Side-chain changes in a nanobody against a Bdelloidea ankyrin repeat protein

A mostly helical patch of aliphatic and aromatic side chains, mixed with a few charges, poses a double problem: a binder must cover the nonpolar surface while leaving the polar groups either paired or in water. Here the patch belongs to an ankyrin repeat protein from Bdelloidea, of which the sequence shown may be one domain, and the binder is a nanobody (VHH).

Target sequence: MIFDQHQFAYRLFNIIQSNGDIYEIKKLLLKISQINLNYLKYDGQSLVHLCCLYNRLDLLKLFVEYGNCDLFISNRDGWLPLHIAIYLGYMDIVYYLIQSMKSY

Starting design: QVQLVESGGGLVQAGGSLRLSCTASGYTPPIVFMAWYRQAPGKERELVAAIVLSGSTRYADSVKGRFTISRDNTKNTVSLQMDSLKPEDTAVYYCNAYVLDRDILKLEEFWGQGTQVTVSS

Every structure and every verdict on binding comes from computation, not measurement. Residues are numbered sequentially along each chain, not by an antibody scheme.

In the starting design, the first running best, Phe33 of CDR1 lies against target Val94, Tyr95 and Ile98. CDR2 covers target Ile86 and Met91, while CDR3 spans target Phe72, Leu80 and His83 and reaches Ile98, Met101 and Lys102.

Step 1. If S56G is tested, it should come out behind the running best. Binder Ser56 in CDR2 rests against target Met91, which glycine only grazes. Removing the side chain probably costs that contact and may also loosen the loop. Ser56 stays.

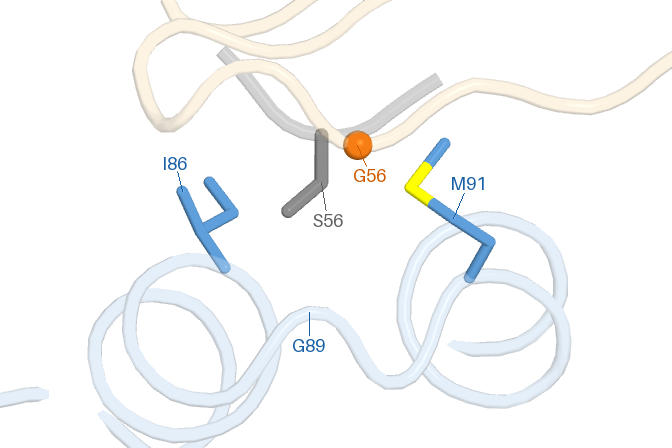
S56G near target Ile86, Gly89 and Met91, with the old side chain gray, the new one orange and target residues blue. Here and below, any dashes link polar atoms that lie close in one sampled model; the description keeps to bonds found in a majority of the models.

Step 2. L107E is likely a setback. Binder Leu107 in CDR3 lies against target Ile98 and Met101, whereas glutamate meets target Phe72 instead, plausibly because a carboxylate is costly to bury in the leucine's place. Binder Leu105 and Glu109 gain contacts, but Phe33 loses target Val94, Ser54 its packing with target Ile86, and Arg102 its hydrogen bond to the target Gly78 backbone. Leu107 stays.

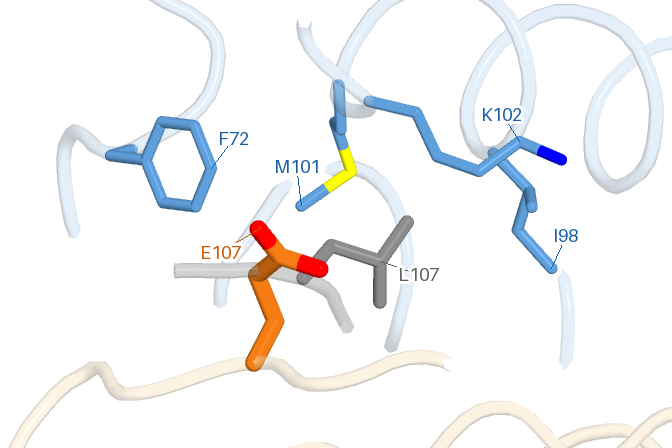
L107E with target Phe72, Ile98, Met101 and Lys102.

Step 3. Given F33D+S54Q+L100S+K106P, the binder is predicted to bind the target far worse. Beforehand, Phe33 covers target Val94, Tyr95 and Ile98, Ser54 bonds to the target Ile86 backbone, Leu100 meets target Leu80 and His83, and Lys106 skims target Phe72. The variant cannot be placed reliably. Making two hydrophobic contact residues polar is a plausible cause, though no change is isolated, and none is kept.

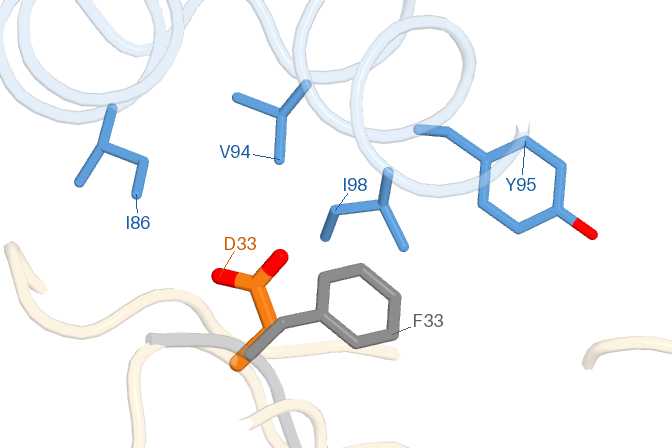
F33D laid onto the earlier design's pose, with target Ile86, Val94, Tyr95 and Ile98.

Step 4. For S54L+R58N+L100V+K106M, predicted affinity is sharply down. In CDR2, leucine removes the Ser54 hydroxyl beside target Ile86, and asparagine shortens the Arg58 side chain that lies along target Met91. In CDR3, valine has less reach toward target Leu80 and His83, while methionine replaces a lysine with little contact. No dependable complex emerges to show which matters, and the set is dropped.

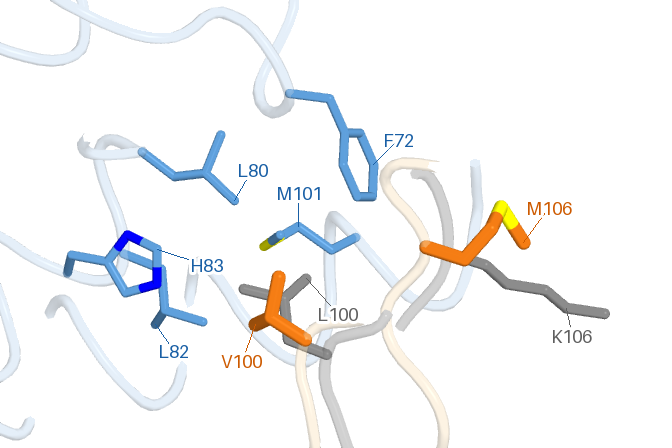
L100V+K106M with target Phe72, Leu80, Leu82, His83 and Met101.

Step 5. If S56I+Y98F is tested, it should fall far behind the running best. Isoleucine adds branched bulk where binder Ser56 meets target Met91. Binder Tyr98 in CDR3 touches target Ile98 and Lys102 and hydrogen-bonds to the lysine, which a phenylalanine side chain cannot do. With no trustworthy placement of the variant, the loss cannot be assigned to either change. Both are discarded.

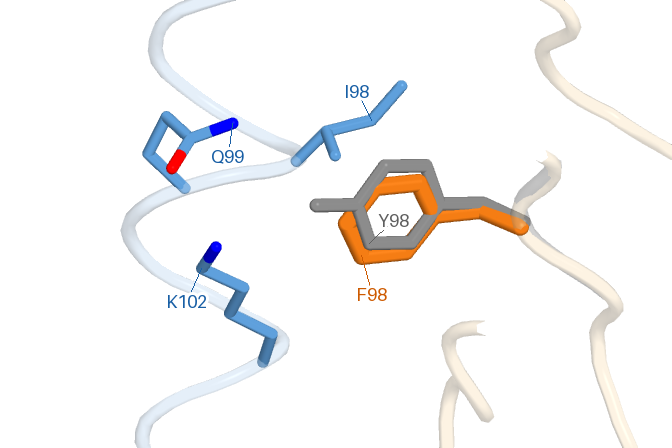
Y98F superposed on the earlier design's pose, with target Ile98, Gln99 and Lys102.

Step 6. T57L is likely a loss. Binder position 57 in CDR2 only brushes target Met91, as threonine or as leucine, so the contacts do not explain the result. A β-branched residue may better support the local strand. Thr57 stays.

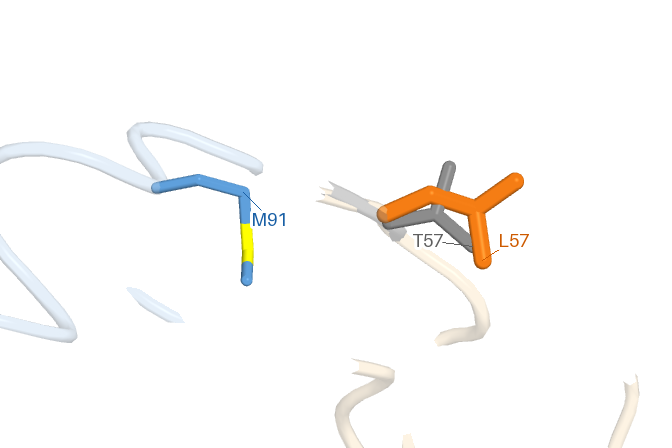
T57L beside target Met91.

Step 7. Given L105R, the binder is expected to bind the target better. Leu105 in CDR3 leans on target Phe72; arginine preserves that contact and adds a salt bridge to target Asp70. Its long aliphatic stem seems to stand in for leucine while its charged tip reaches the neighbouring acid. L105R enters the running best.

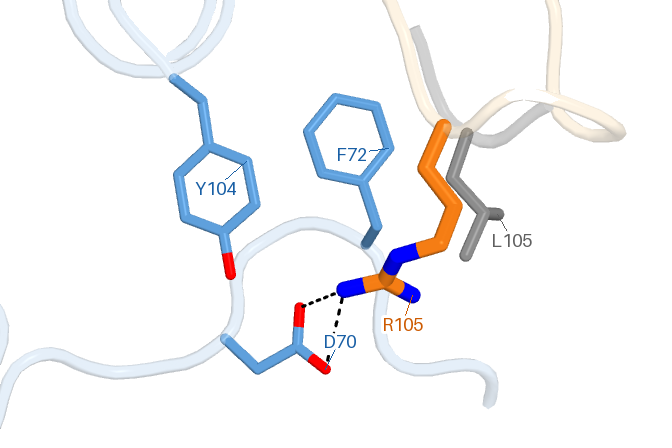
L105R with target Asp70, Phe72 and Tyr104.

Step 8. For F33M+S54P, computed affinity is down. Binder Met33 retains target Tyr95 and Ile98 but loses Val94. Binder Pro54 gives up both the packing and the hydrogen bond with target Ile86 and finds no lasting partner. Either the missing aromatic ring or proline's lack of a hydrogen-bond donor could be responsible. Neither change is kept.

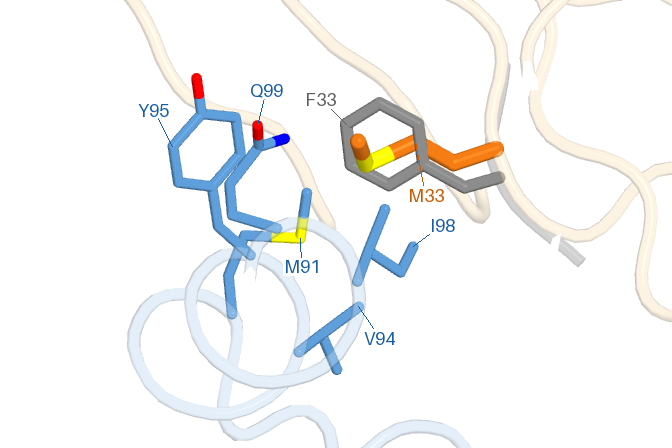
F33M with target Met91, Val94, Tyr95, Ile98 and Gln99.

Step 9. V32T+F33V+Y98P+L107H is likely a major setback. In the running best, binder Val32 of CDR1 touches target Ile86, while Phe33, Tyr98 and Leu107 converge on target Ile98. All become smaller or more polar, and proline may also distort the base of CDR3. The variant has no reliable docked position, so erosion of the hydrophobic cluster remains an inference. The set is dropped.

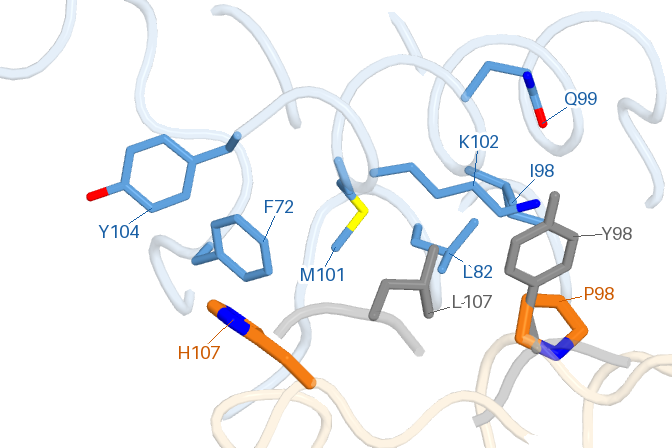
Y98P+L107H with target residues including Phe72, Ile98, Met101 and Lys102.

Step 10. If S54I+R102L+R105E+L107H is tested, it should trail the running best. Binder Ile54 touches target Ile86 and Tyr87 but lacks serine's hydrogen bond. Leu102 keeps target Leu80 and His83 while losing arginine's bonds to target Ser74 and Gly78. Glu105 loses target Asp70 and Phe72, plausibly through repulsion between the acids. His107 trades target Ile98 and Met101 for Phe72, which binder Leu100 no longer touches. These losses cannot be separated, and nothing carries forward.

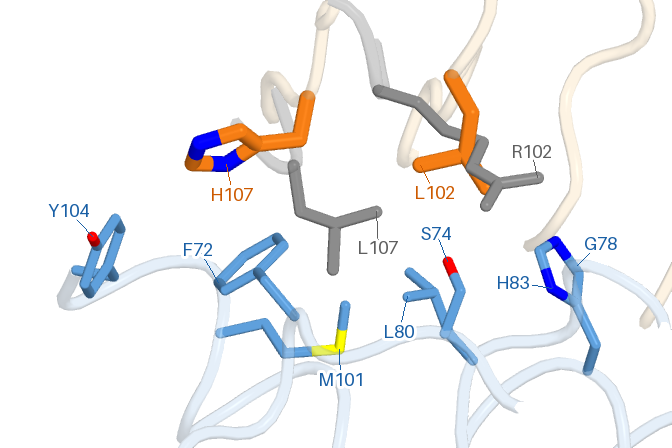
R102L+L107H with target residues including Phe72, Ser74, Leu80, His83 and Met101.

Step 11. Given F33R+S56Y+T57V+L100N, the binder is predicted to bind far more weakly. A charge replaces the ring over target Val94, Tyr95 and Ile98, and an amide replaces the leucine against target Phe72 and Leu80. Near target Met91, position 56 grows bulky and position 57 loses its hydroxyl. Polar groups facing nonpolar surface may be the trouble, but no credible complex is available to confirm it. The running best stands.

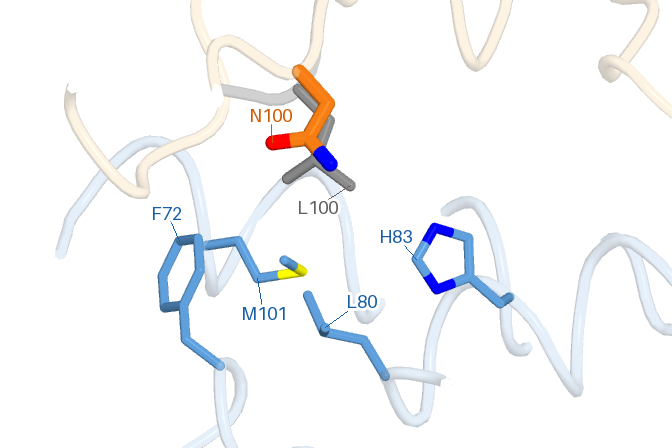
L100N laid onto the earlier design's pose, with target Phe72, Leu80, His83 and Met101.

Step 12. For V32A+T57V+Y98F+L107I, modelled affinity is steeply down. Binder Ala32 nearly loses target Ile86, and Val57 remains marginal at target Met91. Phe98 keeps target Ile98 and Lys102 without the hydrogen bond, while Ile107 holds target Ile98 and Met101 and adds Lys102. Such modest shifts do not readily explain so large a drop; small mismatches of shape may accumulate. The set is discarded.

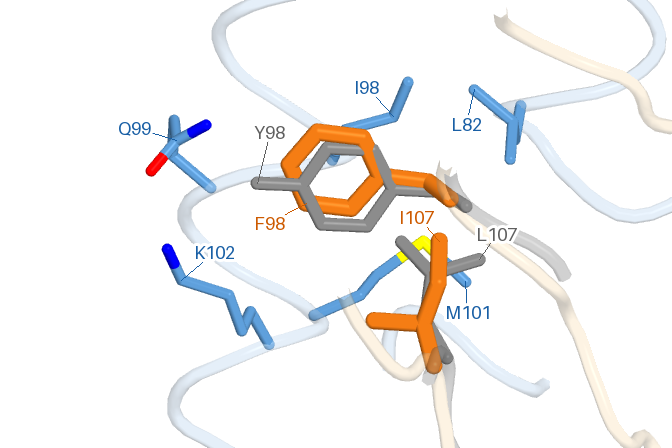
Y98F+L107I with target Leu82, Ile98, Gln99, Met101 and Lys102.

Step 13. If Y98L+R102N is tested, it should come out about level with the running best. Binder Leu98 retains target Ile98 but releases Lys102. Binder Asn102 keeps the bond to target Ser74 and the contact with Leu80, losing Gly78 and His83. The lost interactions appear dispensable, unless the two changes offset each other. The pair is not adopted.

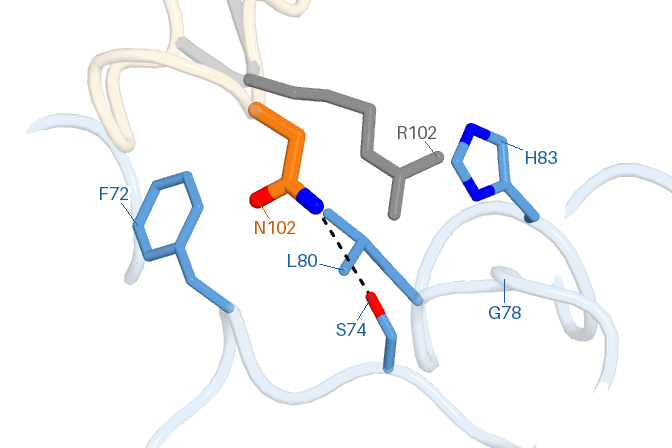
R102N with target Phe72, Ser74, Gly78, Leu80 and His83.

Step 14. R58P is likely a severe setback. In the running best, binder Arg58 lies along target Met91 and forms a salt bridge with target Asp92. With proline, the binder has no convincing position on the target. Proline lacks both reach and charge and may disrupt the strand at the end of CDR2, so the damage could involve side chain and backbone alike. The change is dropped.

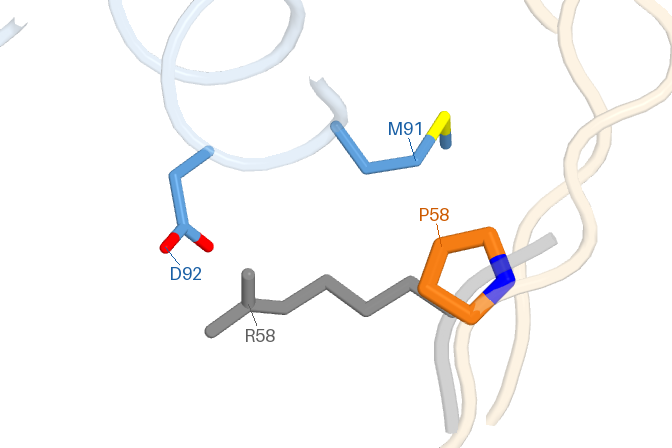
R58P superposed on the earlier design's pose, with target Met91 and Asp92.

Step 15. Given R58K+R102V, the binder is predicted to bind the target better. Lys58 preserves the contact with target Met91 and the bridge to Asp92. Val102 touches only target Leu80, giving up His83 and the bonds to Ser74 and Gly78. Elsewhere, binder framework Tyr37 gains a hydrogen bond to target Tyr95. A compact valine may cost less to immobilize than arginine, but neither change can be credited alone. Both enter the running best.

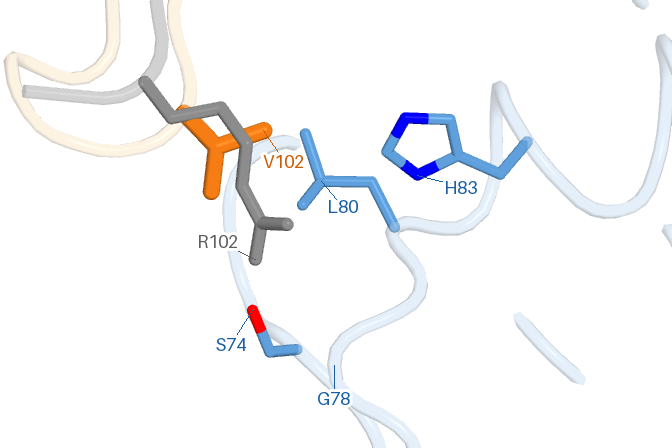
R102V with target Ser74, Gly78, Leu80 and His83.

Step 16. For P30G+S54T+Y98M+K106T, predicted affinity is up. Binder position 30 in CDR1 has no persistent contact before or after. Thr54 keeps the bond to the target Ile86 backbone, though not the packing, and Met98 lies against target Ile98 and Lys102 without tyrosine's hydrogen bond. Thr106 grazes target Ser103 as well as Phe72. The unchanged binder Leu107 now touches target Lys102 and hydrogen-bonds through its backbone to target Ser103, suggesting that CDR3 settles more closely. No single change is isolated, and all four are kept.

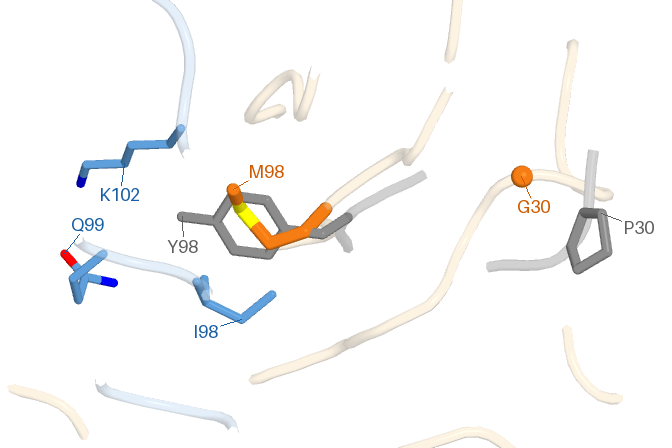
P30G+Y98M with target Ile98, Gln99 and Lys102.

The overall best design carries P30G+S54T+R58K+Y98M+R102V+L105R+K106T. It is predicted to bind far better than the starting design, with a confidently modelled interface.

Final design: QVQLVESGGGLVQAGGSLRLSCTASGYTPGIVFMAWYRQAPGKERELVAAIVLTGSTKYADSVKGRFTISRDNTKNTVSLQMDSLKPEDTAVYYCNAMVLDVDIRTLEEFWGQGTQVTVSS

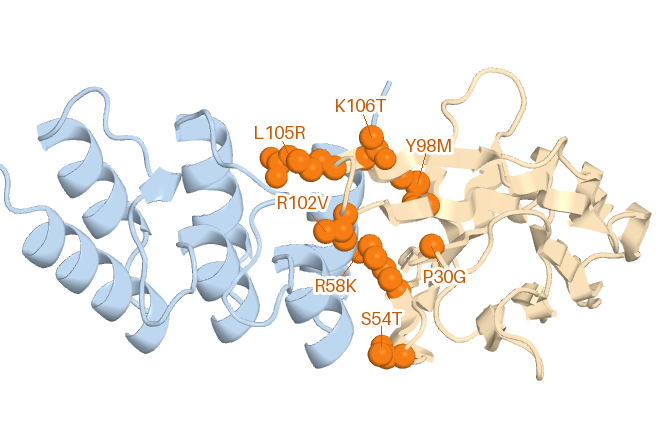
The final complex, with the target pale blue, the binder pale orange and side chains that differ from the start as orange spheres.

Against this target, the predictions favor a hydrophobic centre. Binder Phe33 covers target Val94, Tyr95 and Ile98; Leu107 meets target Ile98 and Met101; Leu100 meets target Phe72, Leu80 and His83; and Val52 spans target Ile86 and Met91. Binder positions 98 and 102 accept methionine and valine, so their side-chain hydrogen bonds appear optional.

Around that centre, they favor long, complementary charged side chains: binder Arg105 for target Asp70, which is the only gain traced to a single change, and lysine or arginine at 58 for target Asp92. Binder Glu109 pairs with target Lys102, although it is never varied. In CDR2, they favor small hydroxyl residues: serine or threonine at 54 for the target Ile86 backbone, with Ser56 and Thr57 near target Met91.

The predictions disfavor glycine at binder position 56, leucine at 57, proline at 58 and glutamate at 107, each tried alone. On the weaker evidence of combined changes, they also disfavor an acid at 105 and smaller or polar replacements for Phe33 and Leu100.